Researcher: The target is a DUF934 domain-containing protein, with this sequence: MSDIYRNGRFEPDTWRALGADEALPAAGGVLLSLPRFIAERDAVLGSEAPFGLIVEPGDKLEAVGEDAGRFAVVAVRFPKFADGRGYSHARLLRDRYCFKGELRAIGDVLLDQVPYMLRIGFDTLEVTHGPTRARLEAGQLPLVPYFYQPSTTDAAGPAEGRPWRRRAF

The starting design is a 79-residue minibinder: GLEDLSEEDFLDGMDMIYDILYPKFKDKKKFDKLFLEKDFRKFALLYMSEFYENGGNIFTFDPKKFEKEYEKYKKKIHQ

Computed backbone of the complex, before any changes:
Amino acid sequence: MSDIYRNGRFEPDTWRALGADEALPAAGGVLLSLPRFIAERDAVLGSEAPFGLIVEPGDKLEAVGEDAGRFAVVAVRFPKFADGRGYSHARLLRDRYCFKGELRAIGDVLLDQVPYMLRIGFDTLEVTHGPTRARLEAGQLPLVPYFYQPSTTDAAGPAEGRPWRRRAF
Amino acid sequence: GLEDLSEEDFLDGMDMIYDILYPKFKDKKKFDKLFLEKDFRKFALLYMSEFYENGGNIFTFDPKKFEKEYEKYKKKIHQ
Repeated sequence: MSDIYRNGRFEPDTWRALGADEALPAAGGVLLSLPRFIAERDAVLGSEAPFGLIVEPGDKLEAVGEDAGRFAVVAVRFPKFADGRGYSHARLLRDRYCFKGELRAIGDVLLDQVPYMLRIGFDTLEVTHGPTRARLEAGQLPLVPYFYQPSTTDAAGPAEGRPWRRRAF
Repeated sequence: GLEDLSEEDFLDGMDMIYDILYPKFKDKKKFDKLFLEKDFRKFALLYMSEFYENGGNIFTFDPKKFEKEYEKYKKKIHQ
């Protein structure tokens, strides 16, 4: 049985990836790849059972669009530290598609990423890196201090708070 | 490697890298000025990627060593 990090502790995980040749279980509880969801869209959307989606870094979320809200879980993969595409997917899901279900980070989740992941809307983390797990179990989350909710609009403004994203006039 | 990532993918990681590094540097104004430089951001990503692969984390991070390695990096790219 695997577990998942939620609200400061590890708890049993009831979700699993759908096998490549596995038929959709009637009871749900599986995470589908994007290609598999596209192939099975009508069956998934027509079911009352809970399904989840795995988003790989190269996936185009436009193929899911507003159907994102139909998933109980969306799991975004971070294959390595330098690959920031998962952060973009999380922002699209929360901001553009207004996904309100469980947003999950999976793959190579490292301790120092955790505060940022939680801040941008991840609810749960799959943690397979031993040293990271040990620190989280001990309650030793890195302080990302002061980055209060940047005032979403005013004091610094998004452009001023993140000047490397500044647009030309 | 990093060459496989688009510039947008690279920028998406920069918010996270900034949040990790900013608290470790005393001179915040200097750090913010450096972080505006694309060479610095690229270096920071490369350095931190290797640092984590070697078992590092923010609790073992040494900002003086980071700055020293950045100066060496700058010399290399300006030859």

What is the site like?

Modeller: The target offers aromatic side chains, including Phe81, Tyr87, Tyr116 and Trp164, alongside the positively charged Arg91, Arg119, Arg162 and Arg165. The binder lays its first helix across these, while its third helix and the following loop reach the target's Phe81 and Asp112. All structures and outcomes here come from computed predictions of the interface, with no experiment to confirm them.

Researcher: The first mutation is isoleucine 17 to phenylalanine. In the binder's first helix, Ile17 rests against the target's Phe81. What happens?

Modeller: Predicted binding is reduced, so the starting design remains the baseline, the best design so far. The new ring still meets Phe81 but finds no other partner. It may fit this spot less well than the smaller, branched isoleucine.

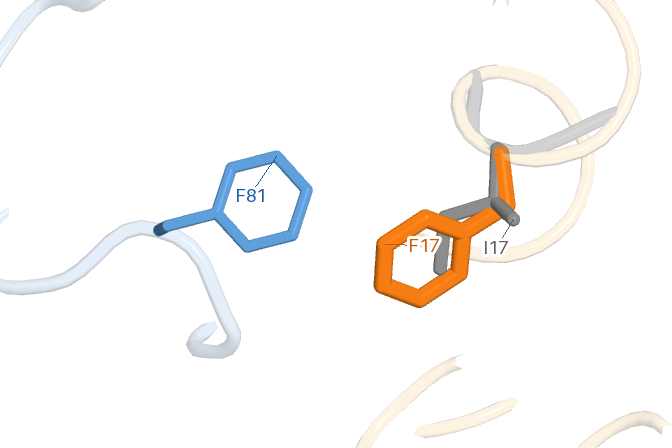
Isoleucine 17 to phenylalanine beside the target's Phe81, with the old side chain gray, the new one orange and target residues blue. In every panel, a dashed line is a polar contact in that particular model; the text goes by what most predictions agree on, which may be fewer bonds.

Researcher: What about proline 23 to tyrosine? Pro23, further along that helix, touches the target's Pro145.

Modeller: It ranks lower and is dropped. Tyrosine lies against the target's Val144 instead, and contacts appear elsewhere, such as binder Leu36 with target Arg167. Proline's compact ring or its backbone constraint may matter, but the contacts don't settle it.

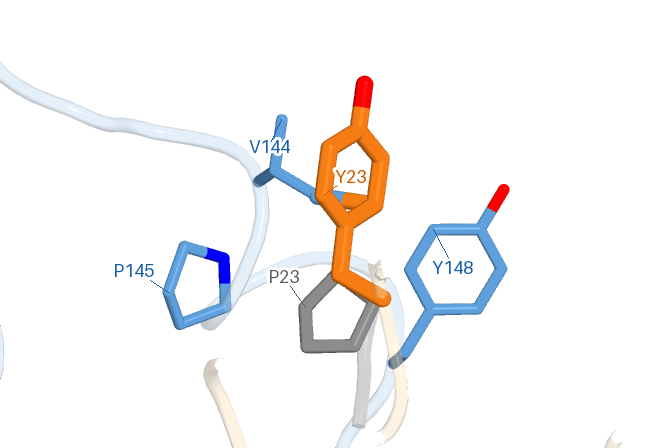
Proline 23 to tyrosine, with the target's Val144, Pro145 and Tyr148.

Researcher: Next is aspartate 15 to glutamate. In the first helix, Asp15 forms salt bridges with the target's Arg91 and Arg165, hydrogen bonds to Trp164, makes a backbone hydrogen bond with Arg162 and touches Tyr116.

Modeller: Predicted binding is essentially unchanged, and Asp15 stays. Glutamate loses the hydrogen bonds but keeps the salt bridges and lies against Tyr116 and Trp164. Preserving the negative charge probably makes the extra length tolerable.

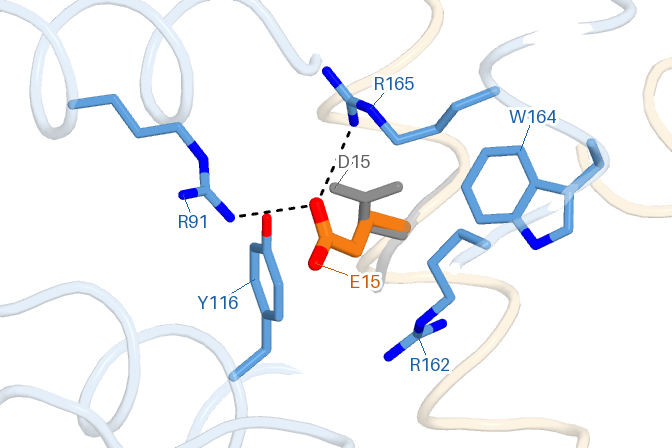
Aspartate 15 to glutamate among the target's Arg91, Tyr116, Arg162, Trp164 and Arg165.

Researcher: And isoleucine 20 to valine? Ile20, in the same helix, contacts the target's Phe81 and Asp112.

Modeller: The two rank about level, so the baseline holds. Valine loses Phe81 and only grazes the target's Asp112 and Val144, while binder Asp15 gains a hydrogen bond to target Tyr116. A slightly smaller branched side chain seems acceptable here.

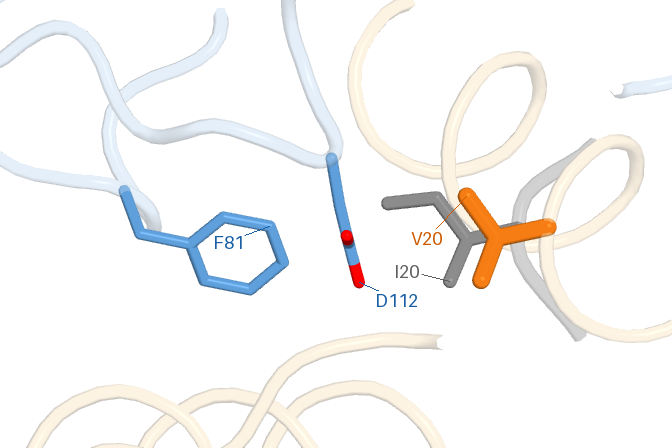
Isoleucine 20 to valine, with the target's Phe81 and Asp112.

Researcher: This step changes tyrosine 22 to lysine. Tyr22 leans from the first helix onto the target's Tyr146.

Modeller: Computed binding hardly moves, and the mutation is not kept. Lysine has no lasting contact with the target, which suggests that the aromatic pairing contributes little.

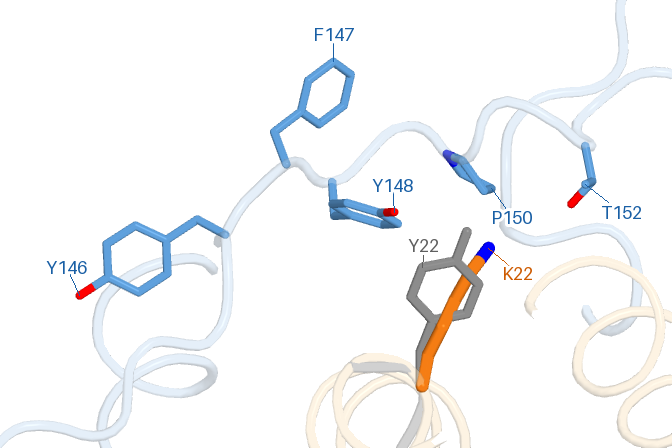
Tyrosine 22 to lysine near the target's Tyr146, Phe147 and Tyr148.

Researcher: How does asparagine 57 to aspartate fare? Asn57 is in the loop after the third helix, just brushing the target's Asp112.

Modeller: It comes out about even, leaving Asn57 in place. Aspartate touches the target's Leu111 and forms a salt bridge with Arg135. The cost of stripping water from the charges, or repulsion from Asp112, may offset that pairing.

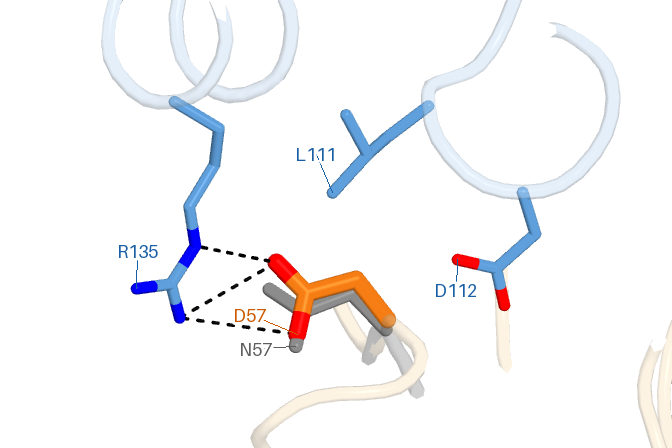
Asparagine 57 to aspartate, with the target's Leu111, Asp112 and Arg135.

Researcher: Then leucine 11 to asparagine? Leu11, in the first helix, makes only glancing contact with the target's Trp164 and Arg165.

Modeller: The calculation has no real preference, so leucine stays. Asparagine settles against the target's Arg166. In this design, a neutral polar side chain can apparently replace the lightly engaged leucine.

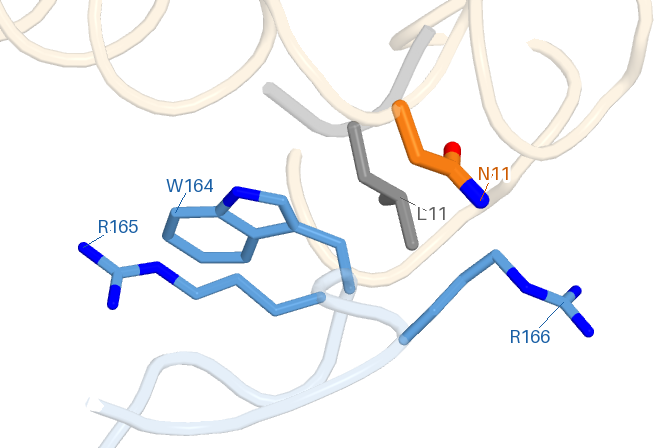
Leucine 11 to asparagine beside the target's Trp164, Arg165 and Arg166.

Researcher: Now take aspartate 12 to phenylalanine. Its neighbour in the helix is Leu11, and Asp12 itself hydrogen bonds to the target's Ser88 and forms a salt bridge with Arg165.

Modeller: Predicted binding is improved, and this becomes the baseline. Phe12 nestles against the target's Tyr87, Ser88, Arg91 and Ile120, with a backbone hydrogen bond to Tyr116. Binder Leu11 and Asp15 also pack against target Arg165. Covering this partly hydrophobic patch is probably worth more than aspartate's polar bonds.

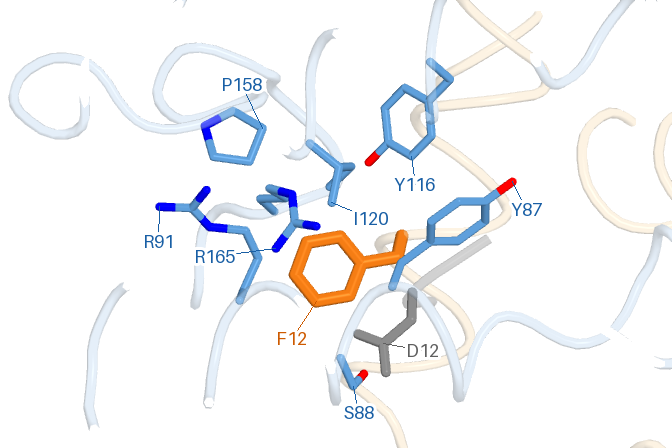
Aspartate 12 to phenylalanine, with the target's Tyr87, Ser88, Arg91, Tyr116, Ile120 and Arg165.

Researcher: On that baseline, what does aspartate 15 to tryptophan do? Asp15 now has salt bridges to the target's Arg162 and Arg165, retains its hydrogen bonds, and touches Tyr116 and Ala159.

Modeller: Computed binding goes down sharply, and the mutation is discarded. Tryptophan lies against the target's Trp164 and Arg165 without those polar bonds, and binder Phe12 loses touch with target Ser88. Since glutamate is tolerated, the missing charge is a likely cause, perhaps compounded by bulk.

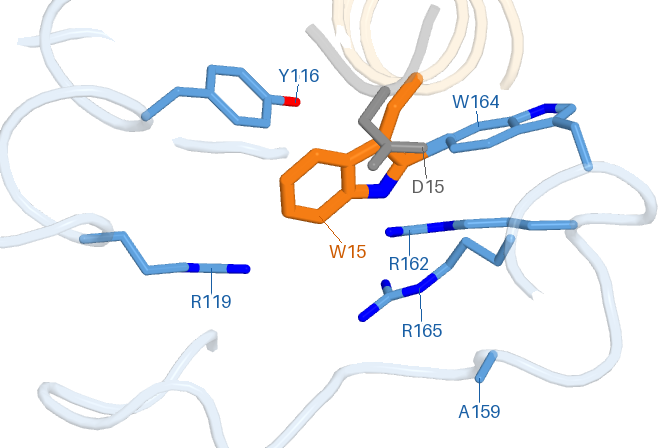
Aspartate 15 to tryptophan, with the target's Tyr116, Arg162, Trp164 and Arg165.

Researcher: What of isoleucine 20 to phenylalanine? Ile20 still sits against the target's Phe81 and Asp112.

Modeller: That falls far behind in the prediction, so Ile20 stays. The ring contacts only Asp112, and binder Phe12 and Asp15 both lose contacts with target Tyr116. Valine also gives up Phe81, without a penalty, so the likelier problem is a large ring displacing the helix.

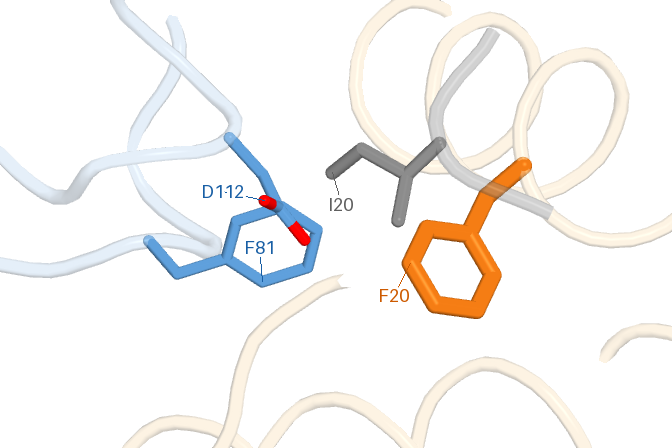
Isoleucine 20 to phenylalanine beside the target's Phe81 and Asp112.

Researcher: The next step is asparagine 57 to serine. In this baseline, the loop's Asn57 lightly touches the target's Leu111 and Asp112.

Modeller: The ranking is much the same, and the baseline stands. Serine just grazes Asp112. Binder Phe12 loses its backbone hydrogen bond to target Tyr116, apparently at little cost. Position 57 seems indifferent among the small polar residues tried.

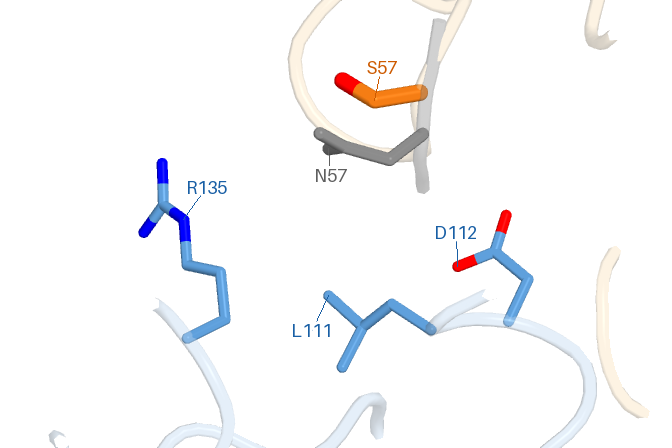
Asparagine 57 to serine, with the target's Leu111, Asp112 and Arg135.

Researcher: And leucine 11 to lysine? Leu11 now lies firmly against the target's Trp164 and Arg165.

Modeller: It is strongly disfavored by the calculation and is set aside. Lysine keeps only Arg165, while binder Phe12 and Asp15 lose contacts with target Tyr116. A positive charge beside the target's arginines is a plausible cause. Neutral asparagine is tolerated, although that comparison uses the earlier baseline, where leucine is less engaged.

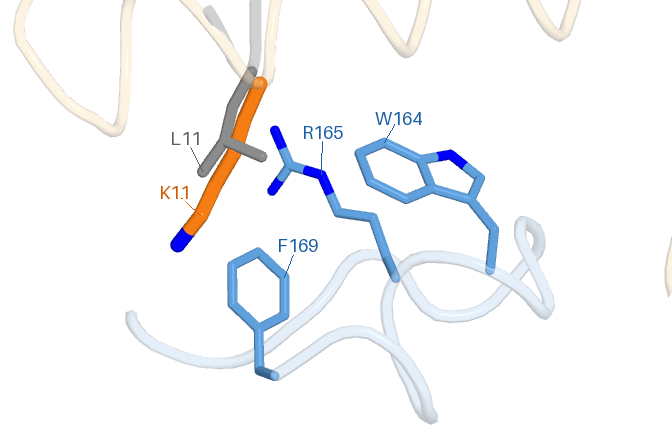
Leucine 11 to lysine near the target's Trp164, Arg165 and Phe169.

Researcher: Consider aspartate 15 to serine. Asp15 still pairs with the target's Arg162 and Arg165 and hydrogen bonds to Trp164.

Modeller: This ranks far lower, so aspartate is retained. Serine makes only faint contact with the target's Tyr148, Trp164 and Arg165. A salt bridge appears between binder Glu8 and target Arg91 but does not make up the difference. With small and large neutral residues both falling behind, negative charge looks like the requirement here.

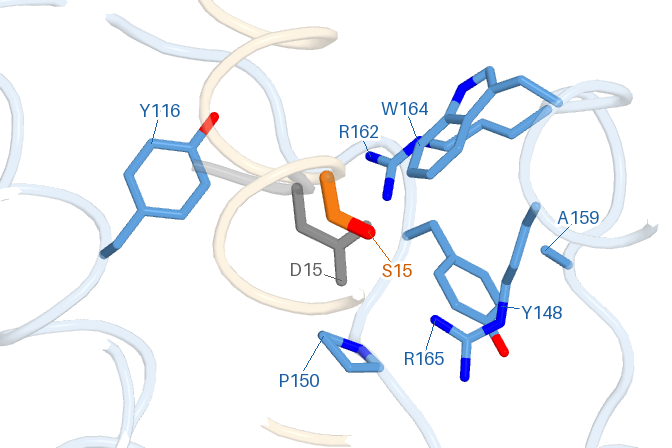
Aspartate 15 to serine, with the target's Tyr116, Tyr148, Arg162, Trp164 and Arg165.

Researcher: What happens with glycine 13 to leucine? Gly13 lies in the first helix and has no stable contact with the target.

Modeller: It comes out ahead in the prediction and joins Phe12 in the baseline. Leucine reaches the target's Ala82 and Gly84, and binder Leu11 gains a backbone hydrogen bond with target Arg165. The side chain probably fills space that glycine leaves empty. Leucine also suits a helix better, which may help.

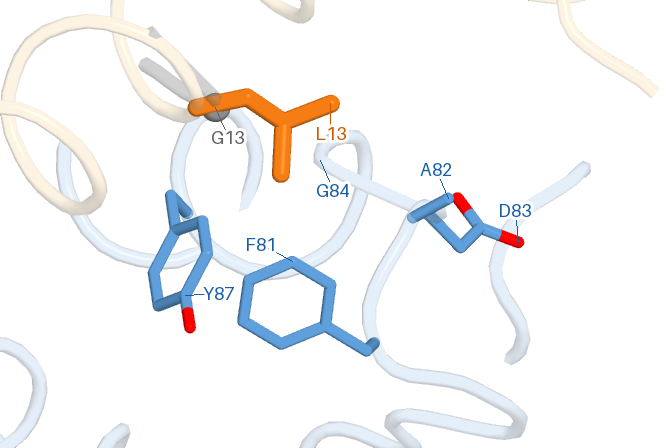
Glycine 13 to leucine, with the target's Phe81, Ala82, Asp83, Gly84 and Tyr87.

Researcher: How about glycine 1 to serine? Gly1, at the binder's loop-like N-terminus, makes no lasting contact with the target.

Modeller: Predicted binding stays about where it is, and the mutation is not adopted. Serine finds no steady partner either, presumably because this end lies outside the interface.

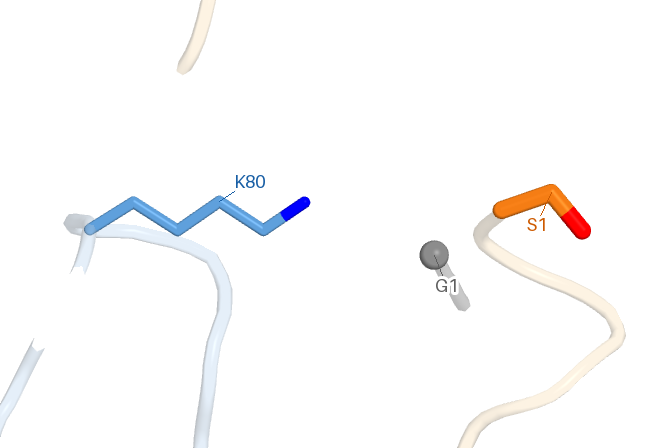
Glycine 1 to serine, with the target's Lys80.

Researcher: Which design is best overall?

Modeller: The one combining aspartate 12 to phenylalanine with glycine 13 to leucine. It ranks far higher than the start, and its interface is predicted with confidence. Its sequence is: GLEDLSEEDFLFLMDMIYDILYPKFKDKKKFDKLFLEKDFRKFALLYMSEFYENGGNIFTFDPKKFEKEYEKYKKKIHQ

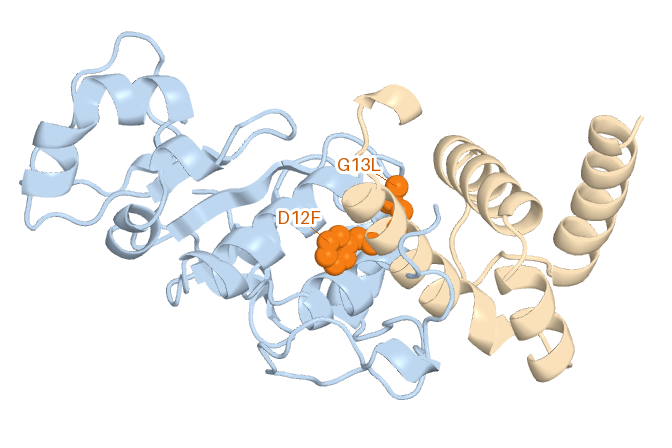
The whole final complex, with the target pale blue, the binder pale orange and the side chains that differ from the start as orange spheres.

Researcher: So what does this target want from a binder?

Modeller: The predictions favor a first helix that combines hydrophobic packing with a well-placed acid. They favor an aromatic ring at binder position 12, against the target's Tyr87 and Ile120, and leucine at 13, over Ala82 and Gly84. Position 15 calls for a negative charge among the target's arginines. Isoleucine suits 17 and 20, beside the target's Phe81, with valine also tolerated at 20.

The binder's Met16, Asp19, Tyr52 and Ile58 also carry the modelled interface, contacting the target's Phe81, Arg119 and Asp112 between them, but no step tests them. Binder positions 1, 22 and 57 make little difference with the residues tried. The predictions argue against phenylalanine at 17 or 20, tyrosine in place of Pro23, a positive charge at 11 and removing the acid at 15.